Designing a minibinder against a Methylophaga methyltransferase

An isoleucine stands on a strand of the target, just after a glycine, offering a hydrophobic knob between a helix and an acidic stretch of surface. It belongs to the methylated-DNA--[protein]-cysteine S-methyltransferase of Methylophaga. Every structure and binding outcome here is computed, not measured.

The target sequence: MVFYELGISSLGCLLVARNNRAICFVALADDPDLLVEHLQEKYPHAKQQQNDTLLTSYLIRILNYIESPKGELDLPIEMEGTTFQKSVWMTLQQVPVGQTRTYTELANMLGKPSAVRAVANACAANSLALLVPCHRIVNKNGTLSGYRWGVERKQILLGREKALLTV

The starting binder, 79 residues long and our first template: MSILARVYIFLRSIASESDDGLNKIVREFMRKMSRLFREAANSDDPDVYRKMRREFREYSKEIRREAEERRRRRRRRRR

Co-folded model of the target and the binder:
Amino acid sequence: MVFYELGISSLGCLLVARNNRAICFVALADDPDLLVEHLQEKYPHAKQQQNDTLLTSYLIRILNYIESPKGELDLPIEMEGTTFQKSVWMTLQQVPVGQTRTYTELANMLGKPSAVRAVANACAANSLALLVPCHRIVNKNGTLSGYRWGVERKQILLGREKALLTV
Amino acid sequence: MSILARVYIFLRSIASESDDGLNKIVREFMRKMSRLFREAANSDDPDVYRKMRREFREYSKEIRREAEERRRRRRRRRR
Repeated sequence: MVFYELGISSLGCLLVARNNRAICFVALADDPDLLVEHLQEKYPHAKQQQNDTLLTSYLIRILNYIESPKGELDLPIEMEGTTFQKSVWMTLQQVPVGQTRTYTELANMLGKPSAVRAVANACAANSLALLVPCHRIVNKNGTLSGYRWGVERKQILLGREKALLTV
Repeated sequence: MSILARVYIFLRSIASESDDGLNKIVREFMRKMSRLFREAANSDDPDVYRKMRREFREYSKEIRREAEERRRRRRRRRR
């Protein structure tokens, strides 16, 4: 019972998926068929349905946020993963818009400073683009590491978040 | 409402759960236009933005015609 919808953003095509409770998948790619493939790898029976007003409202909120990432994007999410992955993703949500952290800093925030590689792997497994802000985790020297949806999109997002800060 | 939210609403007006041909048309539109929107977003050149607006306008007219033609064919087959 996963439903999805597709839109076009300035970062490429956007896919947003929900179950009966919350958003469970958000992804970006230039090819909308690739987005559906990624979704169906995790949720094999996910369907696109007509007149899903709730999902439409989520998609429009995310589209607007991509253009102007200002304030909080307070949408319901449901995380699907191991206990460790969910702890990483919950900790990522503490990184405010316009700020970044290193993978080492994220491991320290978890209370697991020796788990930096496992933390990085959990970030790469994030299926909730934007809502779980793994794009805000960078290397110690400030260079961009990988991003599941493309390093170029990560760079643009970080630039937009920084440019829209009021201080 | 952002221009891209309006684009989404337009695509919804074309798409159909019951017509895979319309949905393929919508997805091809999305593939082509997502590249143009990304290029416009990464450029300060007003010519890039104008090209994106022109391409969107022209291609939207084309897929509206294709969608209406498919709907007319489906109505005729029901008779």

Two binder helices surround that isoleucine, Ile8, with Leu11, Phe29, Met30 and Phe37. The loop between them reaches target Gln50, while binder Arg27, Arg31 and Arg38 form salt bridges with the target's Asp30, Asp31 and Asp33 patch.

What happens with Glu17Asn/Met30Phe/Ser34Asp, in the loop and second helix? Predicted affinity decreases sharply. No reliable pose emerges, so we reason from the template, where Met30 nestles among target Leu6, Gly7, Ile8, Cys13 and Pro32, and Ser34 hydrogen-bonds to the backbone of target Asp30. A rigid ring may not fit, and a new acid may be repelled.

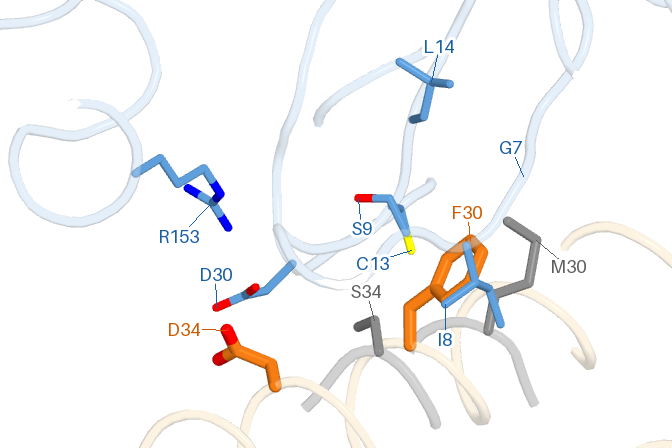
Met30Phe/Ser34Asp laid onto the template's pose, with old side chains gray, new ones orange, and target residues, including Ile8, Cys13 and Asp30, blue. These views use one predicted model apiece and draw its polar contacts as dashes; the description keeps to bonds found in a majority of the models.

How about Ser34Trp/Phe37Gln, both on the second helix? This variant is predicted to bind far worse and cannot be placed with confidence. Ser34 lies against target Gly12, probably leaving little room for tryptophan, and glutamine is a polar substitute for the ring covering target Ile8.

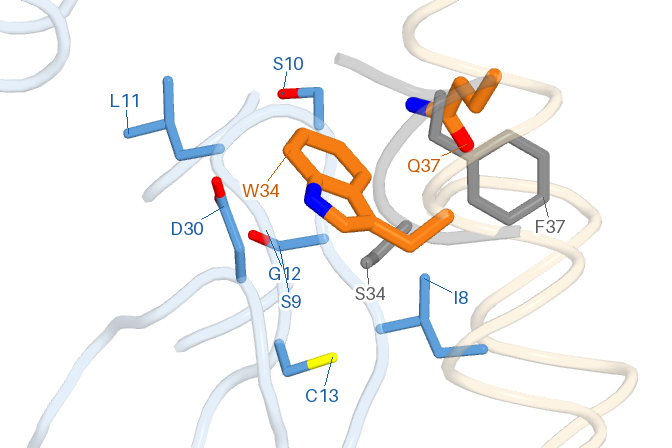
Ser34Trp/Phe37Gln beside target Ile8, Gly12 and Asp30.

What does Ala5Tyr/Val7Leu/Leu11Phe do on the first helix? Computed binding goes down steeply. Tyr5 reaches beyond alanine's partner, target Ile60, to Gly7, Thr56, Leu59 and Leu63. But binder positions 7 and 11 let go of target Ile8, and Tyr8 loses target Thr56 and Leu59. The added bulk may unseat the helix.

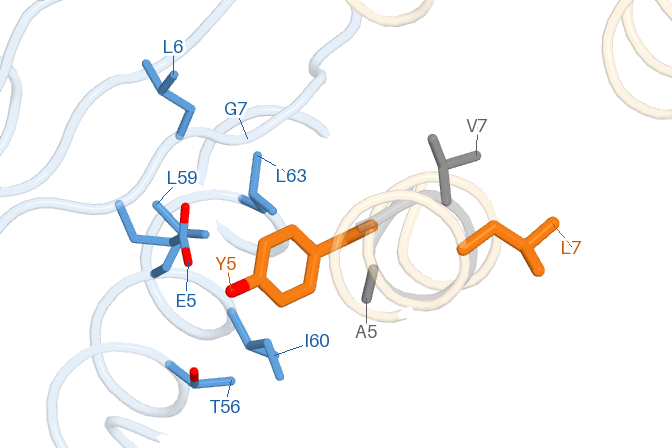
Ala5Tyr/Val7Leu with target Thr56, Leu59, Ile60 and Leu63.

And if Val7Leu/Ser34Asp is tried? The pair is predicted to be very damaging, with no dependable pose. Val7 only grazes target Ile8, whereas Asp34 would put a carboxylate beside target Asp30. Repulsion is plausible, though neither mutation is isolated.

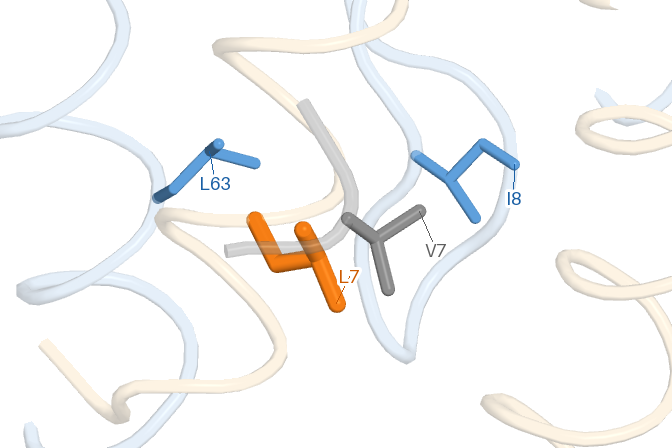
Val7Leu laid onto the template's pose, near target Ile8 and Leu63.

Where does Glu17Tyr/Met30Val/Arg38Leu lead? To a large decrease in predicted affinity, and an uncertain placement. Valine probably cannot match methionine's reach toward target Cys13, and leucine cannot replace the salt bridge to target Asp30. Glu17's hydrogen bond to the backbone of target Gln50 is also at stake.

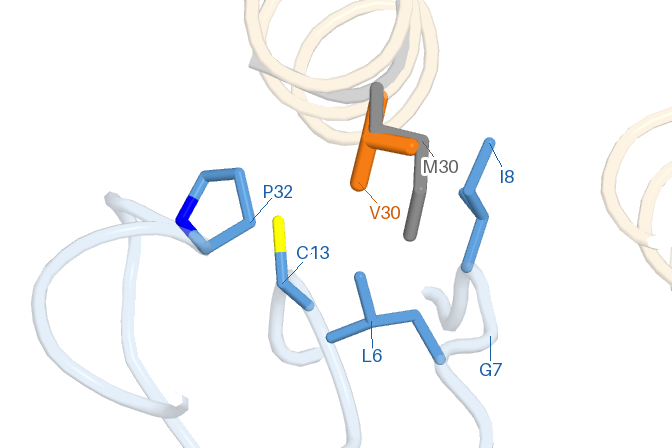
Met30Val among target Leu6, Ile8, Cys13 and Pro32.

What would you expect from Phe37Met/Arg38Ala? It is predicted to bind worse. Met37 still covers target Ile8, but Ala38 gives up target Leu11, Gly12 and the Asp30 salt bridge, which seems the likelier cost. Elsewhere, binder Glu17 loses target Gln50 and Phe29 loses target Ile8.

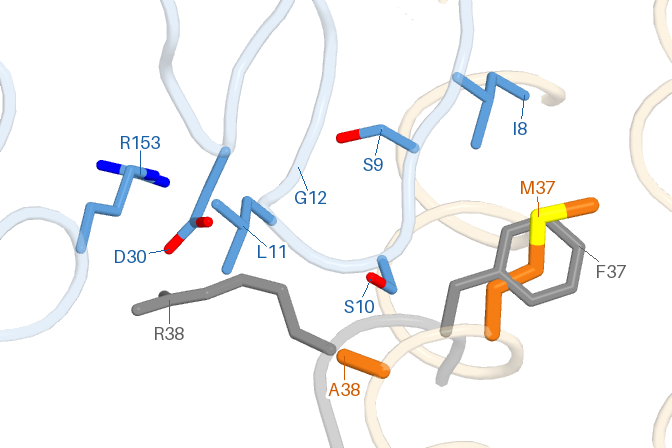
Phe37Met/Arg38Ala near target Ile8, Leu11 and Asp30.

How does Leu11Val/Asn42Trp fare, with one mutation on each helix? Computed binding goes down. Trp42 settles against target Glu152 and Ile156, but the shorter Val11 leaves target Ile8, as does binder Phe29. New packing at the rim apparently fails to repay losses at the centre.

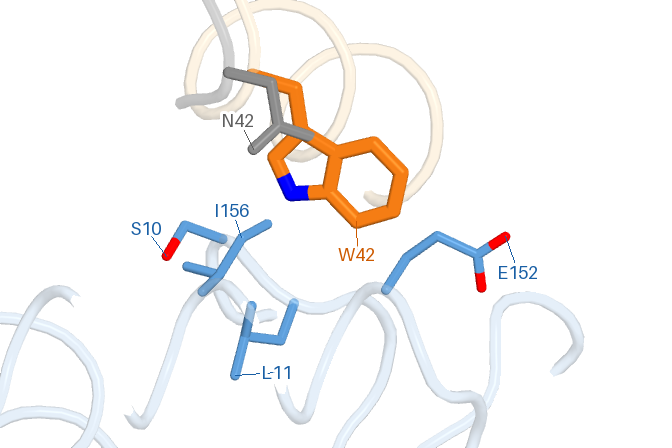
Asn42Trp beside target Glu152 and Ile156.

What about Ala15Gln/Ser16Phe, in the loop? This variant is predicted to bind better and becomes the template. Both old residues merely brush target Gln50. Now Gln15 hydrogen-bonds to it, Phe16 rests against it, and the backbones of binder Ile14 and Phe16 bond to it too. Anchoring the loop seems to outweigh Tyr8's lost hydrogen bonds to target Glu5 and Thr56.

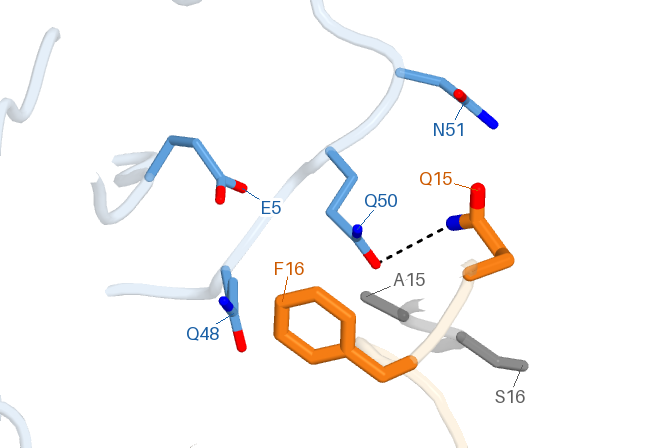
Ala15Gln/Ser16Phe with target Glu5, Gln48 and Gln50.

How does this template respond to Leu11Pro/Glu17Met/Ser34Ile? Predicted affinity decreases greatly, and no trustworthy pose remains. Proline could distort the first helix where it meets target Ile8, methionine cannot make glutamate's side-chain hydrogen bond to target Gln50, and branched isoleucine may crowd target Gly12.

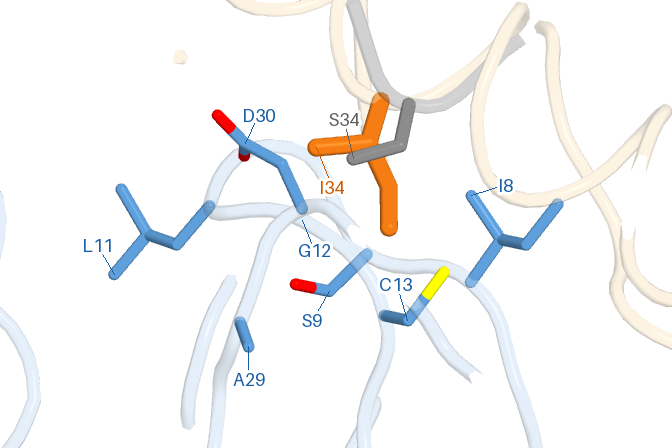
Ser34Ile laid onto the template's pose, by target Gly12 and Asp30.

What follows from Phe16Tyr/Arg38His? The pair is predicted to be tolerated, without gain, so the template stays. Tyr16 keeps target Gln50 and adds a hydrogen bond to Gln48, while His38 loses the salt bridges to target Asp30 and Glu152. The effects may cancel, or both may be small.

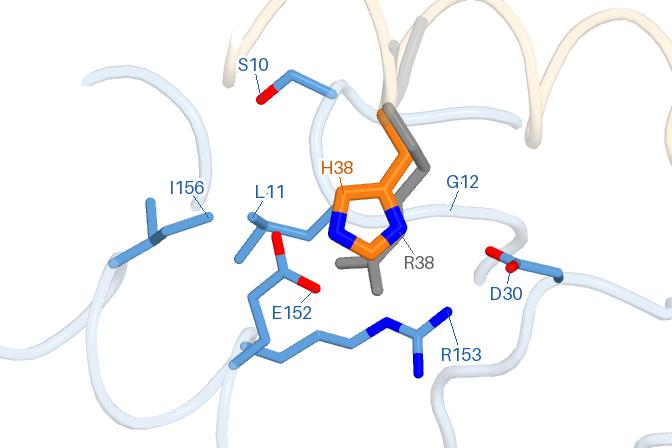
Arg38His near target Asp30, Glu152 and Arg153.

Which way does Leu4Met/Ile14Met/Arg27Phe move things? Computed binding goes down a long way. Met4 keeps most of leucine's contacts, but the backbone bonds from binder positions 14 and 16 to target Gln50 vanish. Phe27 lies against target Leu6, Pro32 and Val36, without arginine's bonds to Tyr4 and Asp33. Either polar loss could matter.

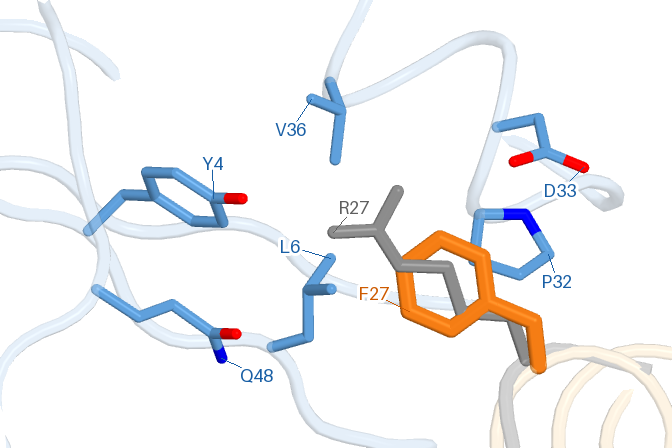
Arg27Phe among target Tyr4, Pro32, Asp33 and Val36.

And Arg12Met/Arg27Gln, which exchanges an arginine on each helix? It is predicted to bind much worse, with no clear pose to inspect. Methionine cannot keep the hydrogen bond to target Thr56, nor glutamine the salt bridge to target Asp33, but we cannot apportion the blame.

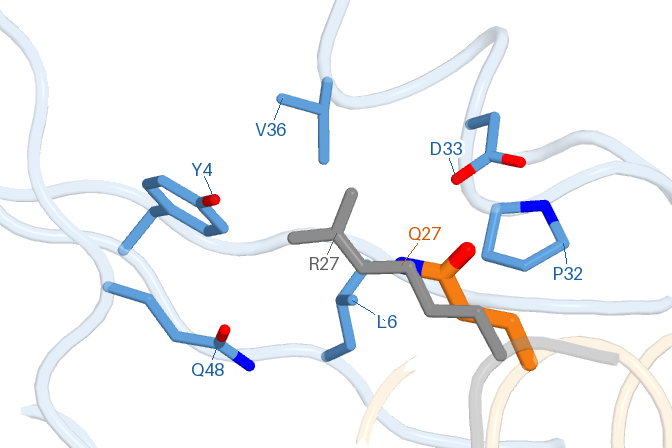
Arg27Gln laid onto the template's pose, near target Tyr4 and Asp33.

What comes of Phe16His/Glu17Asn/Asn42Arg? The combination is predicted to be severely damaging. Arg42 gains a salt bridge to target Glu152, yet His16 and Asn17 release the target's Gln48 to Gln50 stretch. The loop's grip appears to be worth more than a peripheral charge pair.

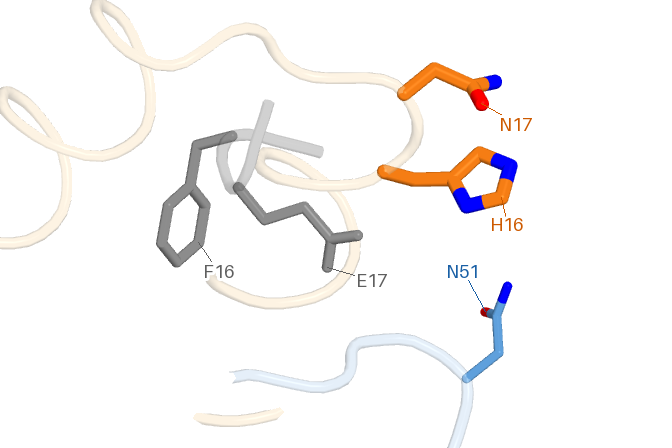
Phe16His/Glu17Asn near target Asn51, with the old binder laid onto the new pose.

How does Tyr8Phe/Gln15Ser/Arg38Gln compare? Predicted affinity is about unchanged, and the template stays. Phe8 extends from target Ile60 to Leu59 and Leu63, while Ser15 loses the hydrogen bond to target Gln50. Gln38 hydrogen-bonds to target Asp30, suggesting that a neutral donor can serve here.

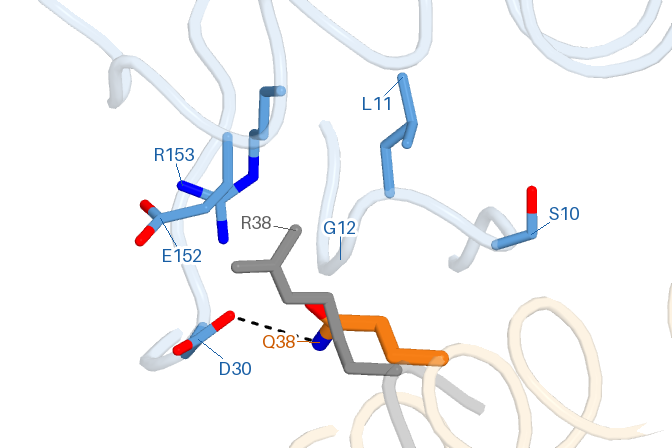
Arg38Gln with target Leu11, Gly12 and Asp30.

What of Asn23Ser/Arg27Tyr, on the second helix? Computed binding holds roughly level, and neither mutation is kept. Ser23 drops a hydrogen bond to target Gln48, but Tyr27 supplies one while lying across target Leu6, Pro32 and Val36. That may offset the missing salt bridge.

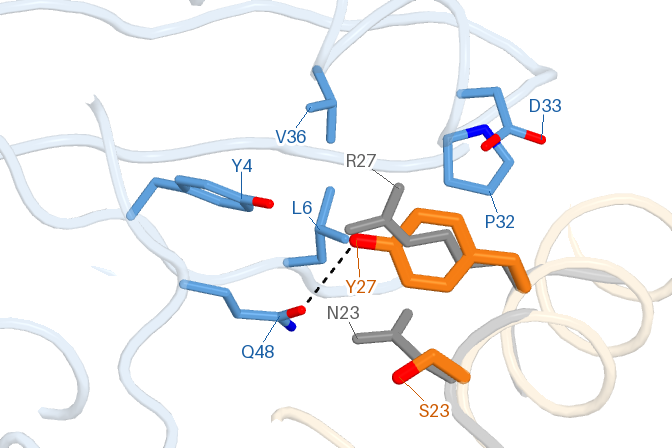
Asn23Ser/Arg27Tyr beside target Leu6, Pro32 and Gln48.

What happens with Tyr8Phe/Arg12Gln/Asn23Arg? It is predicted to be advantageous and becomes the template. Phe8 covers the hydrophobic target residues Leu59, Ile60 and Leu63, and position 12 moves its hydrogen bond from target Thr56 to Glu5. Arg23 finds no lasting partner, while binder Gln15 now bonds to target Gln48 and the Leu6 backbone, and backbone bonds to target Gln50 are lost. Since Tyr8Phe also appears in a neutral variant, the credit belongs to the combination.

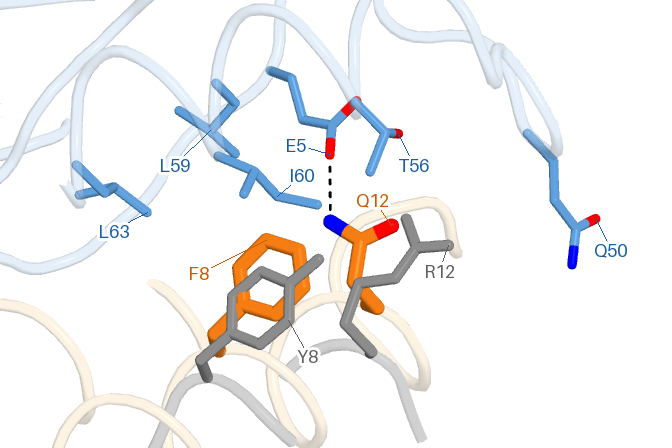
Tyr8Phe/Arg12Gln with target Glu5, Leu59, Ile60 and Leu63.

Now what does Val7Lys/Arg27Tyr do? Predicted affinity decreases sharply. The binder shifts, Lys7 loses valine's contact with target Ile8, and Tyr27 lacks the bonds to target Tyr4 and Asp33. Tyrosine's earlier tolerance casts suspicion on lysine, a charge beside a hydrophobic knob, although this time Tyr27 also makes no bond to target Gln48.

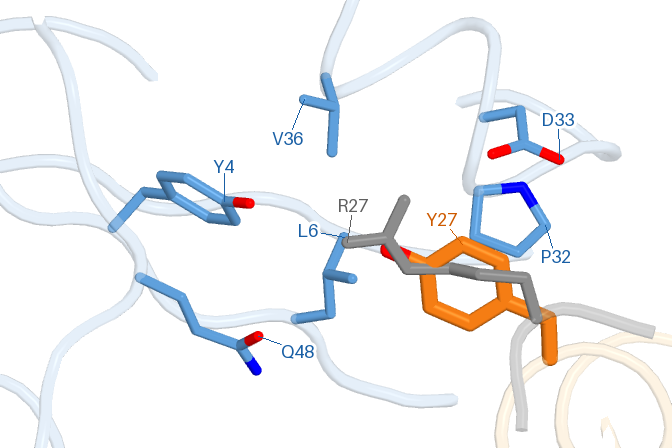
Arg27Tyr near target Tyr4, Leu6, Pro32 and Asp33.

And how does Gln15Glu/Arg38Glu fare? It is predicted to bind far worse, in a displaced pose. Glu15 loses the hydrogen bonds to target Leu6 and Gln48, perhaps because it lacks glutamine's donor group. Glu38 replaces salt bridges with a negative charge near target Asp30, which probably repels it.

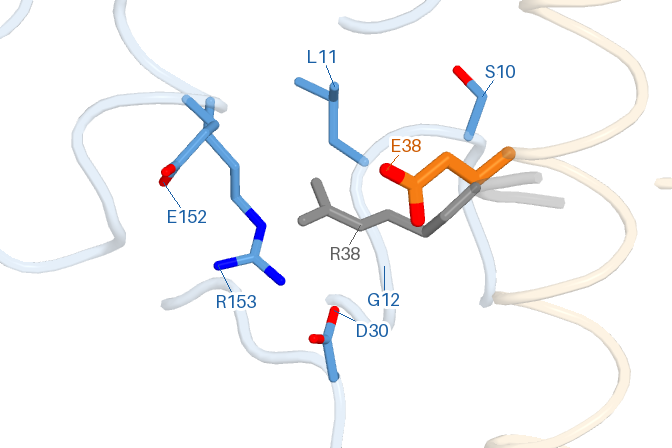
Arg38Glu beside target Asp30, Glu152 and Arg153.

The best design therefore carries Tyr8Phe/Arg12Gln/Ala15Gln/Ser16Phe/Asn23Arg. It is predicted to bind far better than the start, with a confidently modelled interface.

Its sequence: MSILARVFIFLQSIQFESDDGLRKIVREFMRKMSRLFREAANSDDPDVYRKMRREFREYSKEIRREAEERRRRRRRRRR

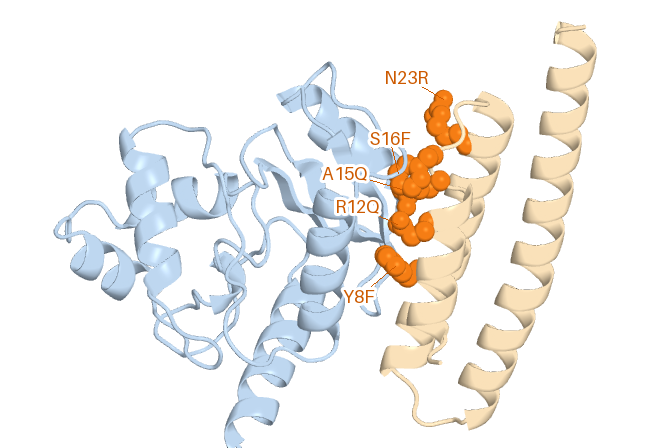
The final complex, with the target pale blue, the binder pale orange and side chains that differ from the start as orange spheres.

So what does this target want? The predictions favor hydrophobic cover for its Ile8, supplied by binder Val7, Leu11, Met30 and Phe37, with Phe8 against the target's Leu59, Ile60 and Leu63. They favor glutamines at binder positions 12 and 15 for hydrogen bonding, and phenylalanine or tyrosine at 16 against target Gln48 and Gln50. Binder Arg27, Arg31 and Arg38 complement the acidic patch, though tyrosine at 27 and glutamine or histidine at 38 can be tolerated. Small Ser34 suits the close approach to target Gly12.

The predictions disfavor bulk or an acid at binder position 34, an acid at 38, lysine at 7, replacing Leu11 or Met30, and loosening the loop from target Gln50. Because every variant combines mutations, each of these preferences remains an inference.